The binder covers a mostly helical patch on a bAvd-like domain-containing protein from the Patescibacteria group. Two stretches of helix and the short loop between them present a mixture of charged and oily side chains, including a tryptophan.

Target sequence: MFQASYDLLRDIHLARRTFAKTEKYSLGEALERSVLDILLHITDAGRMKHEWKVAAIDQALRELERAKILMRLAWDLQQINDRRMSLWQEAAQKIGRMLGGWRKVA

The binder is a nanobody, with three variable loops (CDR1, CDR2 and CDR3) on a framework. Residues are numbered sequentially along each chain, not by an antibody scheme.

Starting design: QVQLQESGGGLVQAGGSLRLSCAASGRTFGIYFMGWFRQAPGKEREFVAAIAWSDGFTNYADSVKGRFTISRDNAKNTVYLQMNSLKPEDTAVYYCAAVVDEDSGEFPEYWGQGTQVTVSS

The two are predicted to dock like this:
């Protein structure tokens, strides 16, 4: 899940270069920040005991839902094409399944 | 080092309400979570509720959802546990706990001394 989140962050960072200037520093920044926060919450959760680990995983899941909303907005505003939207949604669903599985055994 | 001081425990009738407070002092920079645990006589300590310090995100044990509310006052480094619709099963020593993000990459835990909550039937 760390690697999947890292790869998504990298892809978003690269795609953000092509956003229109007004979206790059508002929507693009917010989207990149949400995915970065998923990664940071995963790292933090890995260092916690079970009871706190679940809370940190839930923070990551919340940021993932925020990221999905921002991806949809980027698609609606034509900042990403259909192919990129599909790839990002698949990555987000994969990360969500991994976080959910980790939450259960954490 | 972080010191935690609970208050607000006591005796209450079933169906009643009680509000616990926990003030953090000392090196409170880097508090990541604060929360509440409880331990009934002869039982293992169990998680009750937690709140994330940065954004107020909350988690609850299933046994208290809908009855208990955790909240915070970041300016005072204080968390509260509003306990409504109390049941005899809620009788326990309630411990405040904090997880701190230290620069070393470790997340040490700090614990209060506990406050007794007794719910009479």
């Amino acid at each position: 899940m760390f690697q999947a989140s890292y790869d998504l962050l990298r892809d978003i960072h690269l795609a953000r270069r092509t956003f229109a200037k007004t979206e790059k520093y508002s929507l693009g920044e917010a989207l990149e920040r949400s995915v970065l926060d998923i990664l940071l919450h995963i790292t933090d959760a890995g260092r916690m005991k079970h009871e706190w680990k679940v809370a940190a995983i839930d923070q990551a899941l919340r940021e993932l839902e925020r990221a999905k909303i921002l991806m949809r907005l980027a698609w609606d505003l034509q900042q990403i094409n259909d192919r990129r939207m599909s790839l990002w949604q698949e990555a987000a669903q994969k990360i969500g399944r991994m976080l959910g599985g980790w939450r259960k055994v954490a | 080092q972080v010191q935690l001081q609970e208050s607000g425990g006591g005796l209450v009738q079933a169906g009643g309400s009680l509000r616990l407070s926990c003030a953090a002092s000392g090196r409170t920079f880097g508090i990541y979570f604060m929360g509440w645990f409880r331990q009934a006589p002869g039982k293992e300590r169990e998680f009750v509720a937690a709140i994330a310090w940065s954004d107020g995100f909350t988690n609850y044990a299933d046994s208290v959802k809908g009855r208990f509310t955790i909240s915070r006052d970041n300016a005072k480094n204080t968390v509260y546990l509003q306990m409504n619709s109390l049941k005899p099963e809620d009788t326990a020593v309630y411990y405040c706990a904090a997880v701190v993000d230290e620069d070393s990459g470790e997340f040490p835990e700090y614990w209060g001394q506990g406050t007794q909550v007794t719910v009479s039937s």

All structures and binding effects here are computed, and none has been tested experimentally. Each variant swaps binder residues in the best design so far and is compared with that design.

## Variant 1: Gly35Ser

What does Gly35Ser do in CDR1?

Prediction: The variant is predicted to bind worse. Gly35 only grazes the target's Trp52, and with serine the binder's placement becomes uncertain. There may be little room for a side chain here, so glycine stays.

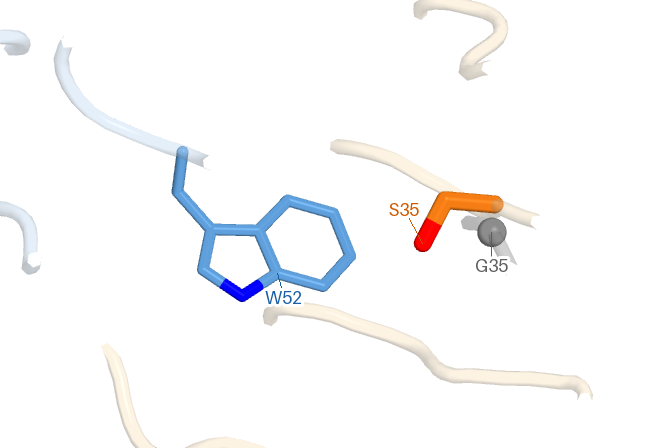
Gly35Ser beside the target's Trp52, with the old side chain gray, the new one orange and target residues blue. These views use one predicted model apiece and draw its polar contacts as dashes; the text counts only contacts that most of the models share.

## Variant 2: Glu109Met

How does Glu109Met, in CDR3, affect binding?

Prediction: Predicted affinity falls. Glu109 lies against the target's Lys49 and Trp52 and hydrogen-bonds to the tryptophan. The variant has no reliable modeled position, but methionine's lack of a strongly polar group may be the problem. Glutamate is retained.

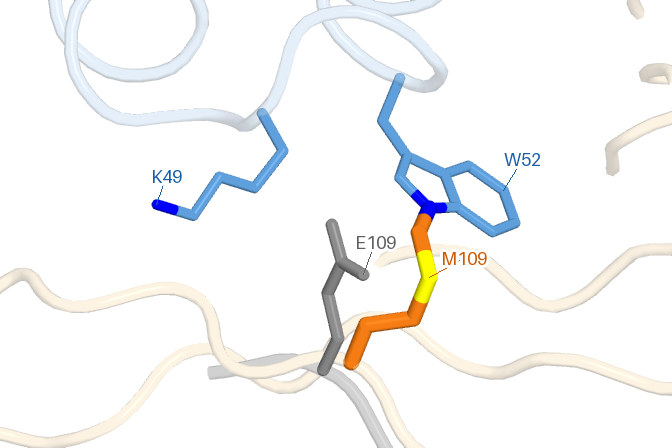
Glu109Met with the target's Lys49 and Trp52.

## Variant 3: Val99Gly

What follows from Val99Gly in CDR3?

Prediction: The swap gives a large predicted loss and is dropped. Val99 rests against the target's Trp52, and without it no dependable binding arrangement emerges. Glycine probably leaves a gap beside the ring and may loosen the loop.

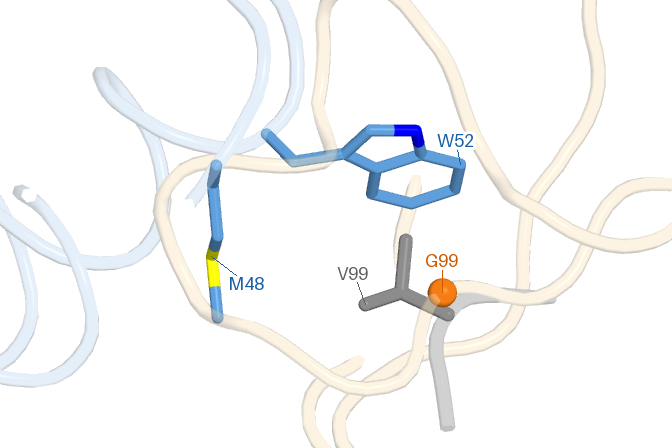
Val99Gly, laid onto the earlier design's pose, with the target's Met48 and Trp52.

## Variant 4: Phe33Asp

What happens with Phe33Asp in CDR1?

Prediction: This variant is expected to be a much weaker binder. Phe33 nestles among the target's Met48, Trp52, Ala55, Ala56 and Gln59, whereas the aspartate variant cannot be placed with confidence. A small, charged group seems poorly suited to this largely nonpolar spot. Phenylalanine stays.

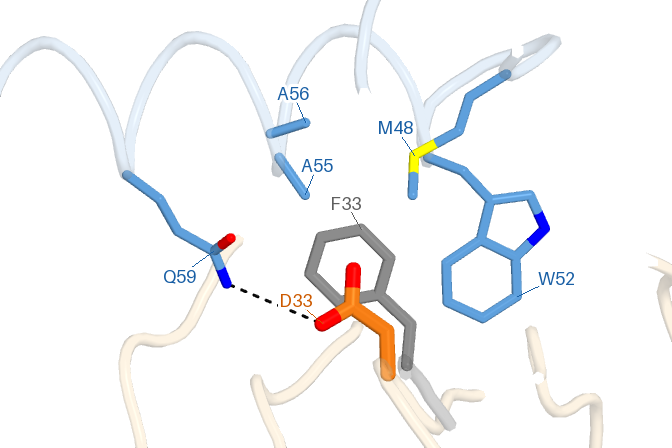
Phe33Asp with the target's Met48, Trp52, Ala55, Ala56 and Gln59.

## Variant 5: Phe57Leu and Val99Ile

How do Phe57Leu in CDR2 and Val99Ile in CDR3 fare together?

Prediction: The pair is predicted to be neutral. Leu57 touches the target's Asp58, Gln59 and Arg62 as phenylalanine does, and Ile99 keeps valine's contact with the target's Trp52, although the binder's Glu109 stops packing on that ring. Both sites seem to accept another hydrophobic residue, but opposing effects could cancel. Neither swap is kept.

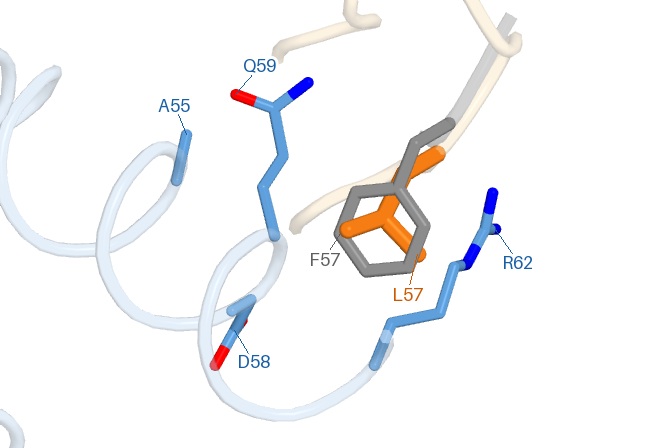
Phe57Leu with the target's Ala55, Asp58, Gln59 and Arg62.

## Variant 6: Gly105Asn

What is the effect of Gly105Asn in CDR3?

Prediction: Predicted affinity holds about level. The backbone of Gly105 hydrogen-bonds to the target's Arg47, which Asn105 merely brushes. The arginine instead forms a salt bridge with the binder's Asp101 and a hydrogen bond with the backbone of its Ser104, perhaps an even trade. The swap is set aside.

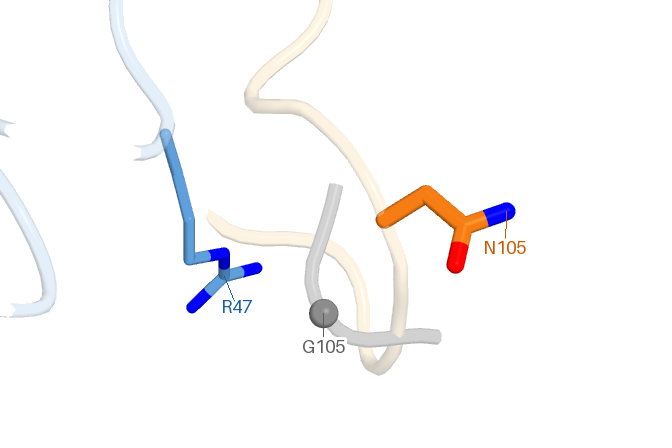
Gly105Asn beside the target's Arg47.

## Variant 7: Tyr32Ile and Phe33Val

What comes of combining Tyr32Ile and Phe33Val in CDR1?

Prediction: The combination is predicted to be strongly deleterious and is discarded. Tyr32 hydrogen-bonds to the target's Asp44 and lies against both it and Met48, while Phe33 fills the neighboring patch. With both rings replaced, the binder's position is unresolved. Smaller, branched side chains probably cover this surface poorly, though the loss cannot be assigned to either swap alone.

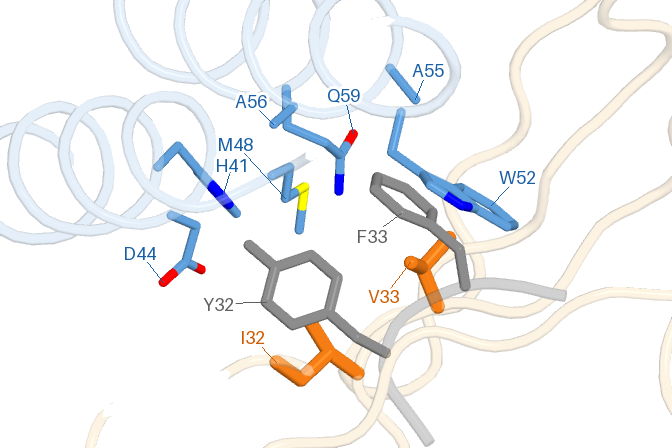
Tyr32Ile and Phe33Val with target residues including Asp44, Met48, Trp52 and Gln59.

## Variant 8: Gly105Ser

How does Gly105Ser fare in CDR3?

Prediction: The variant is predicted to bind better and becomes the best design so far. Position 105 gives up its backbone hydrogen bond and only skims the target's Arg47. That arginine gains a salt bridge to the binder's Asp101 and hydrogen bonds to the backbones of its Ser104 and Phe107. Asparagine produces much of this network without a predicted gain, so a small side chain may simply suit the loop's shape better.

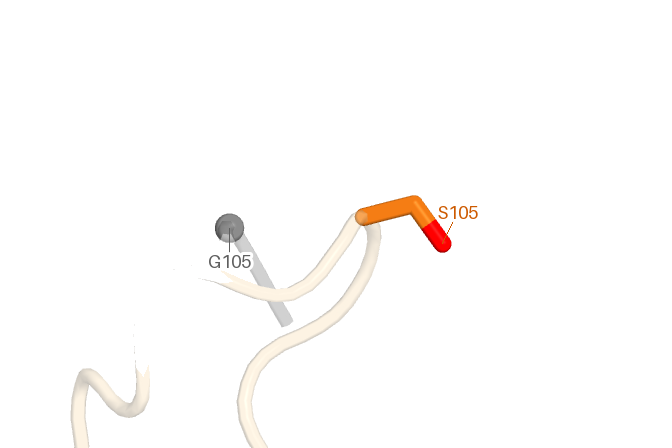
Gly105Ser, with the old binder laid onto the new pose and no target residue close enough to be drawn.

## Variant 9: Phe107Val

What does Phe107Val change in CDR3?

Prediction: The result is a predicted loss. Phe107 spans the target's Asp44, Arg47 and Met48, and its backbone hydrogen-bonds to that of Arg47. Valine keeps only the packing against the arginine and is probably too short to cover the rest. The ring stays.

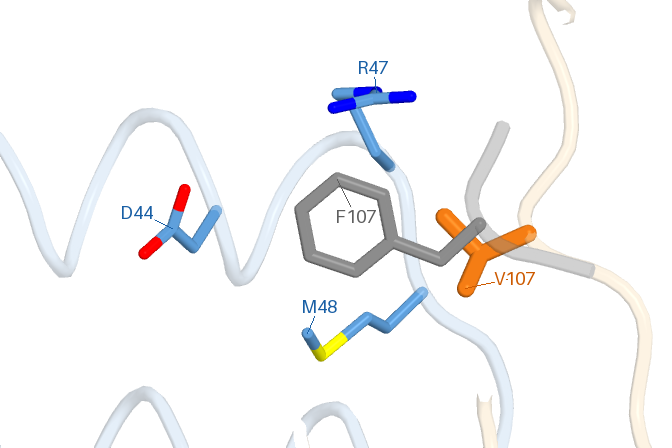
Phe107Val with the target's Asp44, Arg47 and Met48.

## Variant 10: Phe33Asn

What does Phe33Asn do in CDR1?

Prediction: Predicted affinity falls, and the swap is dropped. Asn33 still touches the target's Trp52 and hydrogen-bonds to Gln59, but loses the ring's contacts with Met48, Ala55 and Ala56. The binder's Ala50 also leaves the target's Trp52, and its Glu109 loses the hydrogen bond there. New contacts, from the binder's Val99 to the target's Met48 and its Glu106 to the target's Lys49, apparently do not compensate.

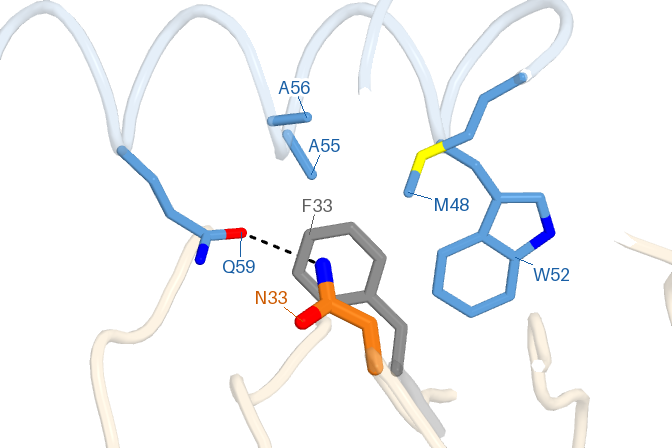
Phe33Asn with the target's Met48, Trp52, Ala55, Ala56 and Gln59.

## Variant 11: Gly35Lys

How does the design respond to Gly35Lys in CDR1?

Prediction: It is predicted to bind far worse. Whereas glycine sits just within reach of the target's Trp52, lysine makes no lasting target contact and the nanobody docks differently. Together with the serine result, this suggests a site too cramped for a side chain. Glycine remains.

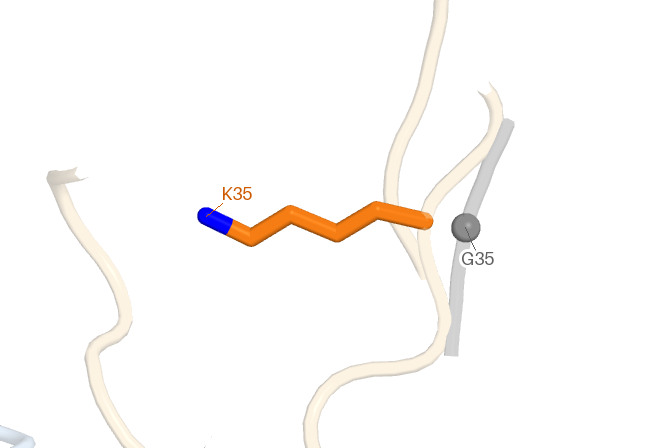
Gly35Lys, with the old binder laid onto the new pose and no target residue close enough to be drawn.

## Variant 12: Ser105Ala

What follows from Ser105Ala in CDR3?

Prediction: The swap is predicted to be neutral, so serine stays. Both residues make only glancing contact with the target's Arg47, and the binder's Asp101 loses its salt bridge to that arginine. This suggests that small size matters more here than either serine's hydroxyl or that bridge.

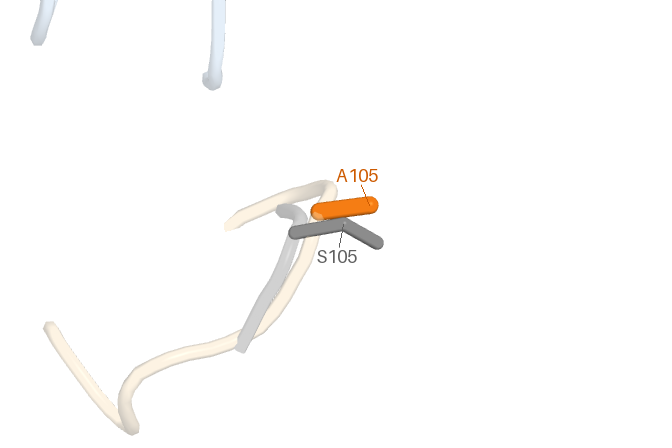
Ser105Ala, with no target residue close enough to be drawn.

## Variant 13: Phe107Asp

What is the effect of Phe107Asp in CDR3?

Prediction: The variant is expected to be a weaker binder and is not kept. Asp107 holds none of the ring's contacts with the target's Asp44, Arg47 and Met48. The binder's Asp101 moves near the like-charged Asp44, its Phe57 and Ser104 lose contacts, and its Tyr32 picks up the target's His41. As with valine, losing the broad ring is the likely cause.

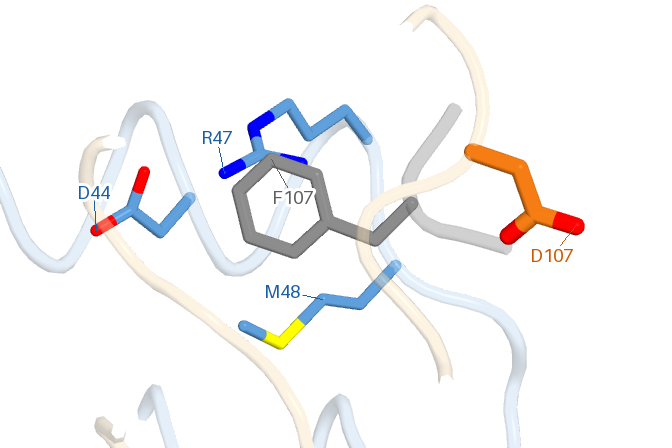
Phe107Asp with the target's Asp44, Arg47 and Met48.

## Variant 14: Glu109Arg

What happens when Glu109Arg reverses a charge in CDR3?

Prediction: Predicted affinity barely changes, so glutamate remains. Glu109 hydrogen-bonds to the target's Trp52 but sits near the negative Glu51. Arginine keeps the packing, loses that bond and forms a salt bridge with Glu51, yet lies near the target's positive Lys49. Among other shifts, the binder's Glu106 pairs with Lys49 and its Asp101 releases the target's Arg47. Either charge at 109 meets a like-charged neighbor, which may explain the tie.

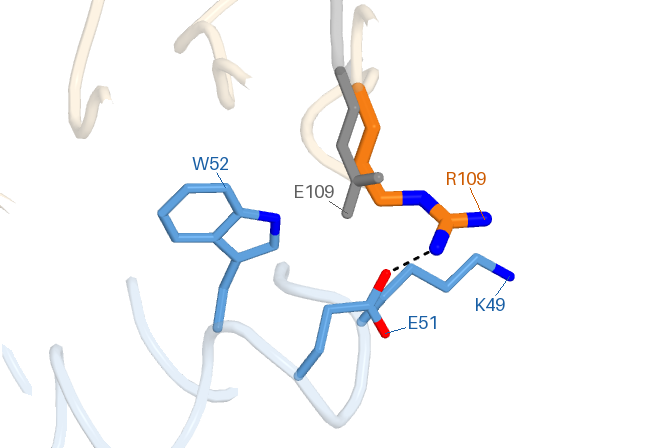
Glu109Arg with the target's Lys49, Glu51 and Trp52.

## Variant 15: Phe33Leu

How does Phe33Leu fare in CDR1?

Prediction: There is a large predicted loss, and phenylalanine stays. The ring's fit against the target's Met48, Trp52 and their neighbors gives way to an uncertain docking. Since leucine is also hydrophobic, the ring's size and flat shape probably matter. The contacts do not explain why leucine fares worse than asparagine.

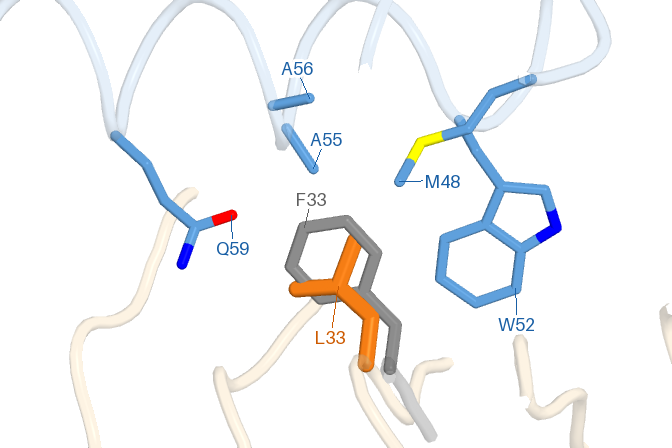
Phe33Leu with the target's Met48, Trp52, Ala55, Ala56 and Gln59.

## Variant 16: Ala52Tyr

What does Ala52Tyr do in CDR2?

Prediction: The swap is predicted to be deleterious and is dropped. The binder's Ala52 hardly reaches the target's Gln59, while tyrosine lies against both Gln59 and His41. However, the binder's Phe57 loses contact with the target's Asp58, so the added bulk may disturb the way CDR2 sits.

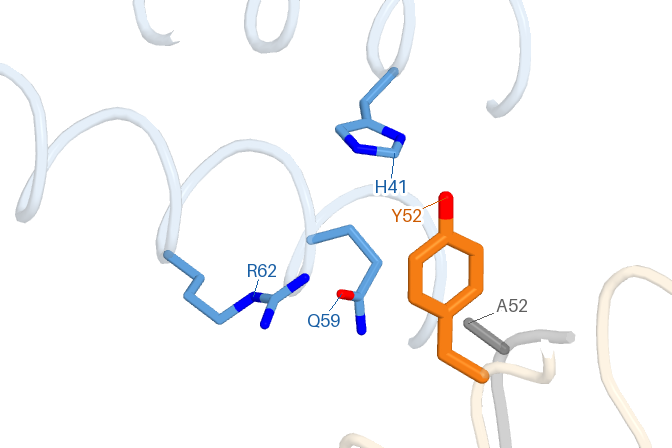
Ala52Tyr with the target's His41, Gln59 and Arg62.

## Variant 17: Glu109Thr

How does Glu109Thr, in CDR3, affect binding?

Prediction: Predicted affinity rises, making this the best design so far. Threonine keeps the packing and hydrogen bond with the target's Trp52, leaves Lys49, and removes the negative charge beside Glu51. The binder's Tyr32, Val99 and Glu106 gain contacts with the target's Gln59, Met48 and Lys49, respectively, while its Asp101 releases Arg47 and its Phe107 leaves Asp44. Being both uncharged and a good hydrogen-bond partner may set threonine apart from glutamate, arginine and methionine.

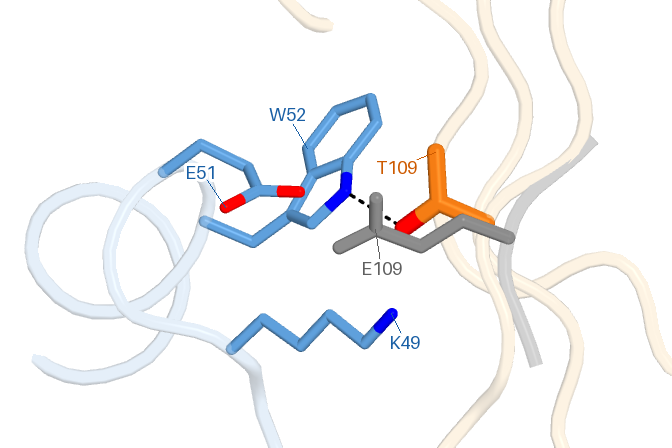
Glu109Thr with the target's Lys49, Glu51 and Trp52.

## Variant 18: Asp101Glu and Pro108Thr

What do Asp101Glu and Pro108Thr do together in CDR3?

Prediction: The pair is predicted to be beneficial, and both swaps are kept. Asp101 only grazes the target's Arg47, whereas the longer glutamate forms a salt bridge with it. Neither residue at 108 steadily touches the target, but replacing proline could reshape the loop. The target's Glu51 gains a hydrogen bond from the binder's Thr109 and packing from its Trp111, while the binder's Tyr32, Glu106 and Phe107 each lose an interaction. Neither swap can be credited alone.

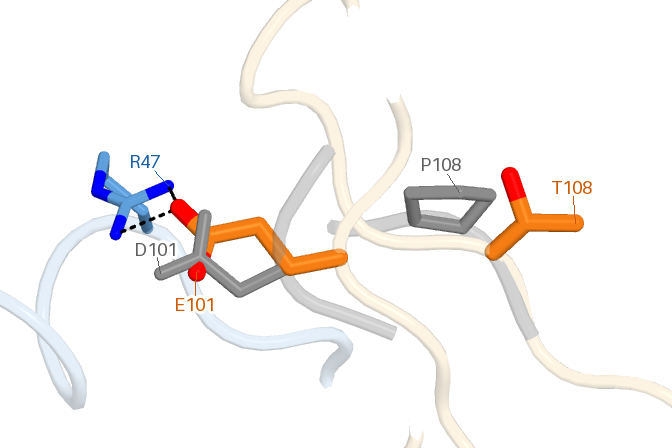
Asp101Glu and Pro108Thr with the target's Arg47.

## The resulting design

The best design overall carries Asp101Glu, Gly105Ser, Pro108Thr and Glu109Thr, all in CDR3. It is predicted to bind far better than the starting design, with a confidently modeled interface.

Final sequence: QVQLQESGGGLVQAGGSLRLSCAASGRTFGIYFMGWFRQAPGKEREFVAAIAWSDGFTNYADSVKGRFTISRDNAKNTVYLQMNSLKPEDTAVYYCAAVVEEDSSEFTTYWGQGTQVTVSS

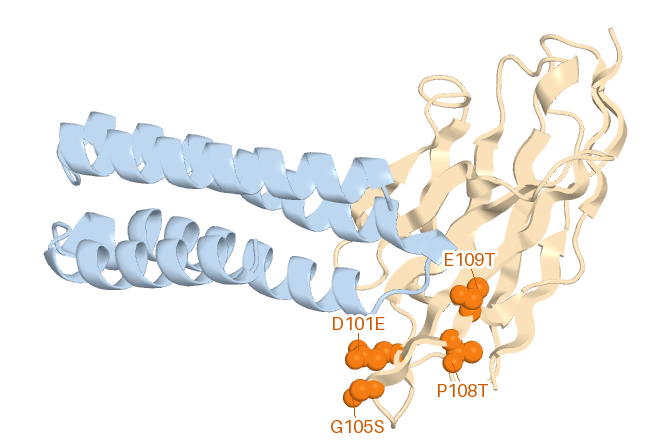
The final complex, with the target pale blue, the binder pale orange and side chains that differ from the start as orange spheres.

## What this target wants

The predictions favor a snug, mostly nonpolar surround for the target's Trp52, supplied by the binder's Phe33, Phe37, Ala50, Ala97 and Val99, with glycine leaving room at 35. They favor phenylalanine at 33 over every replacement tried, and at 107, where the ring covers the target's Arg47 and Met48. The binder's Tyr32 and Phe57 extend the contact toward the target's Asp44 and Arg62, though neither is varied alone.

Around this core, the models favor a small, uncharged hydrogen-bonding residue at binder position 109, beside the target's Glu51 and Trp52. They also favor serine or alanine at 105, and Glu101, facing the target's Arg47, together with Thr108.

The predictions argue against shrinking or charging the binder's rings at 33 and 107, removing its side chain at 99, and adding bulk at its positions 35 and 52. A new salt bridge or extra contact does not by itself ensure a predicted gain.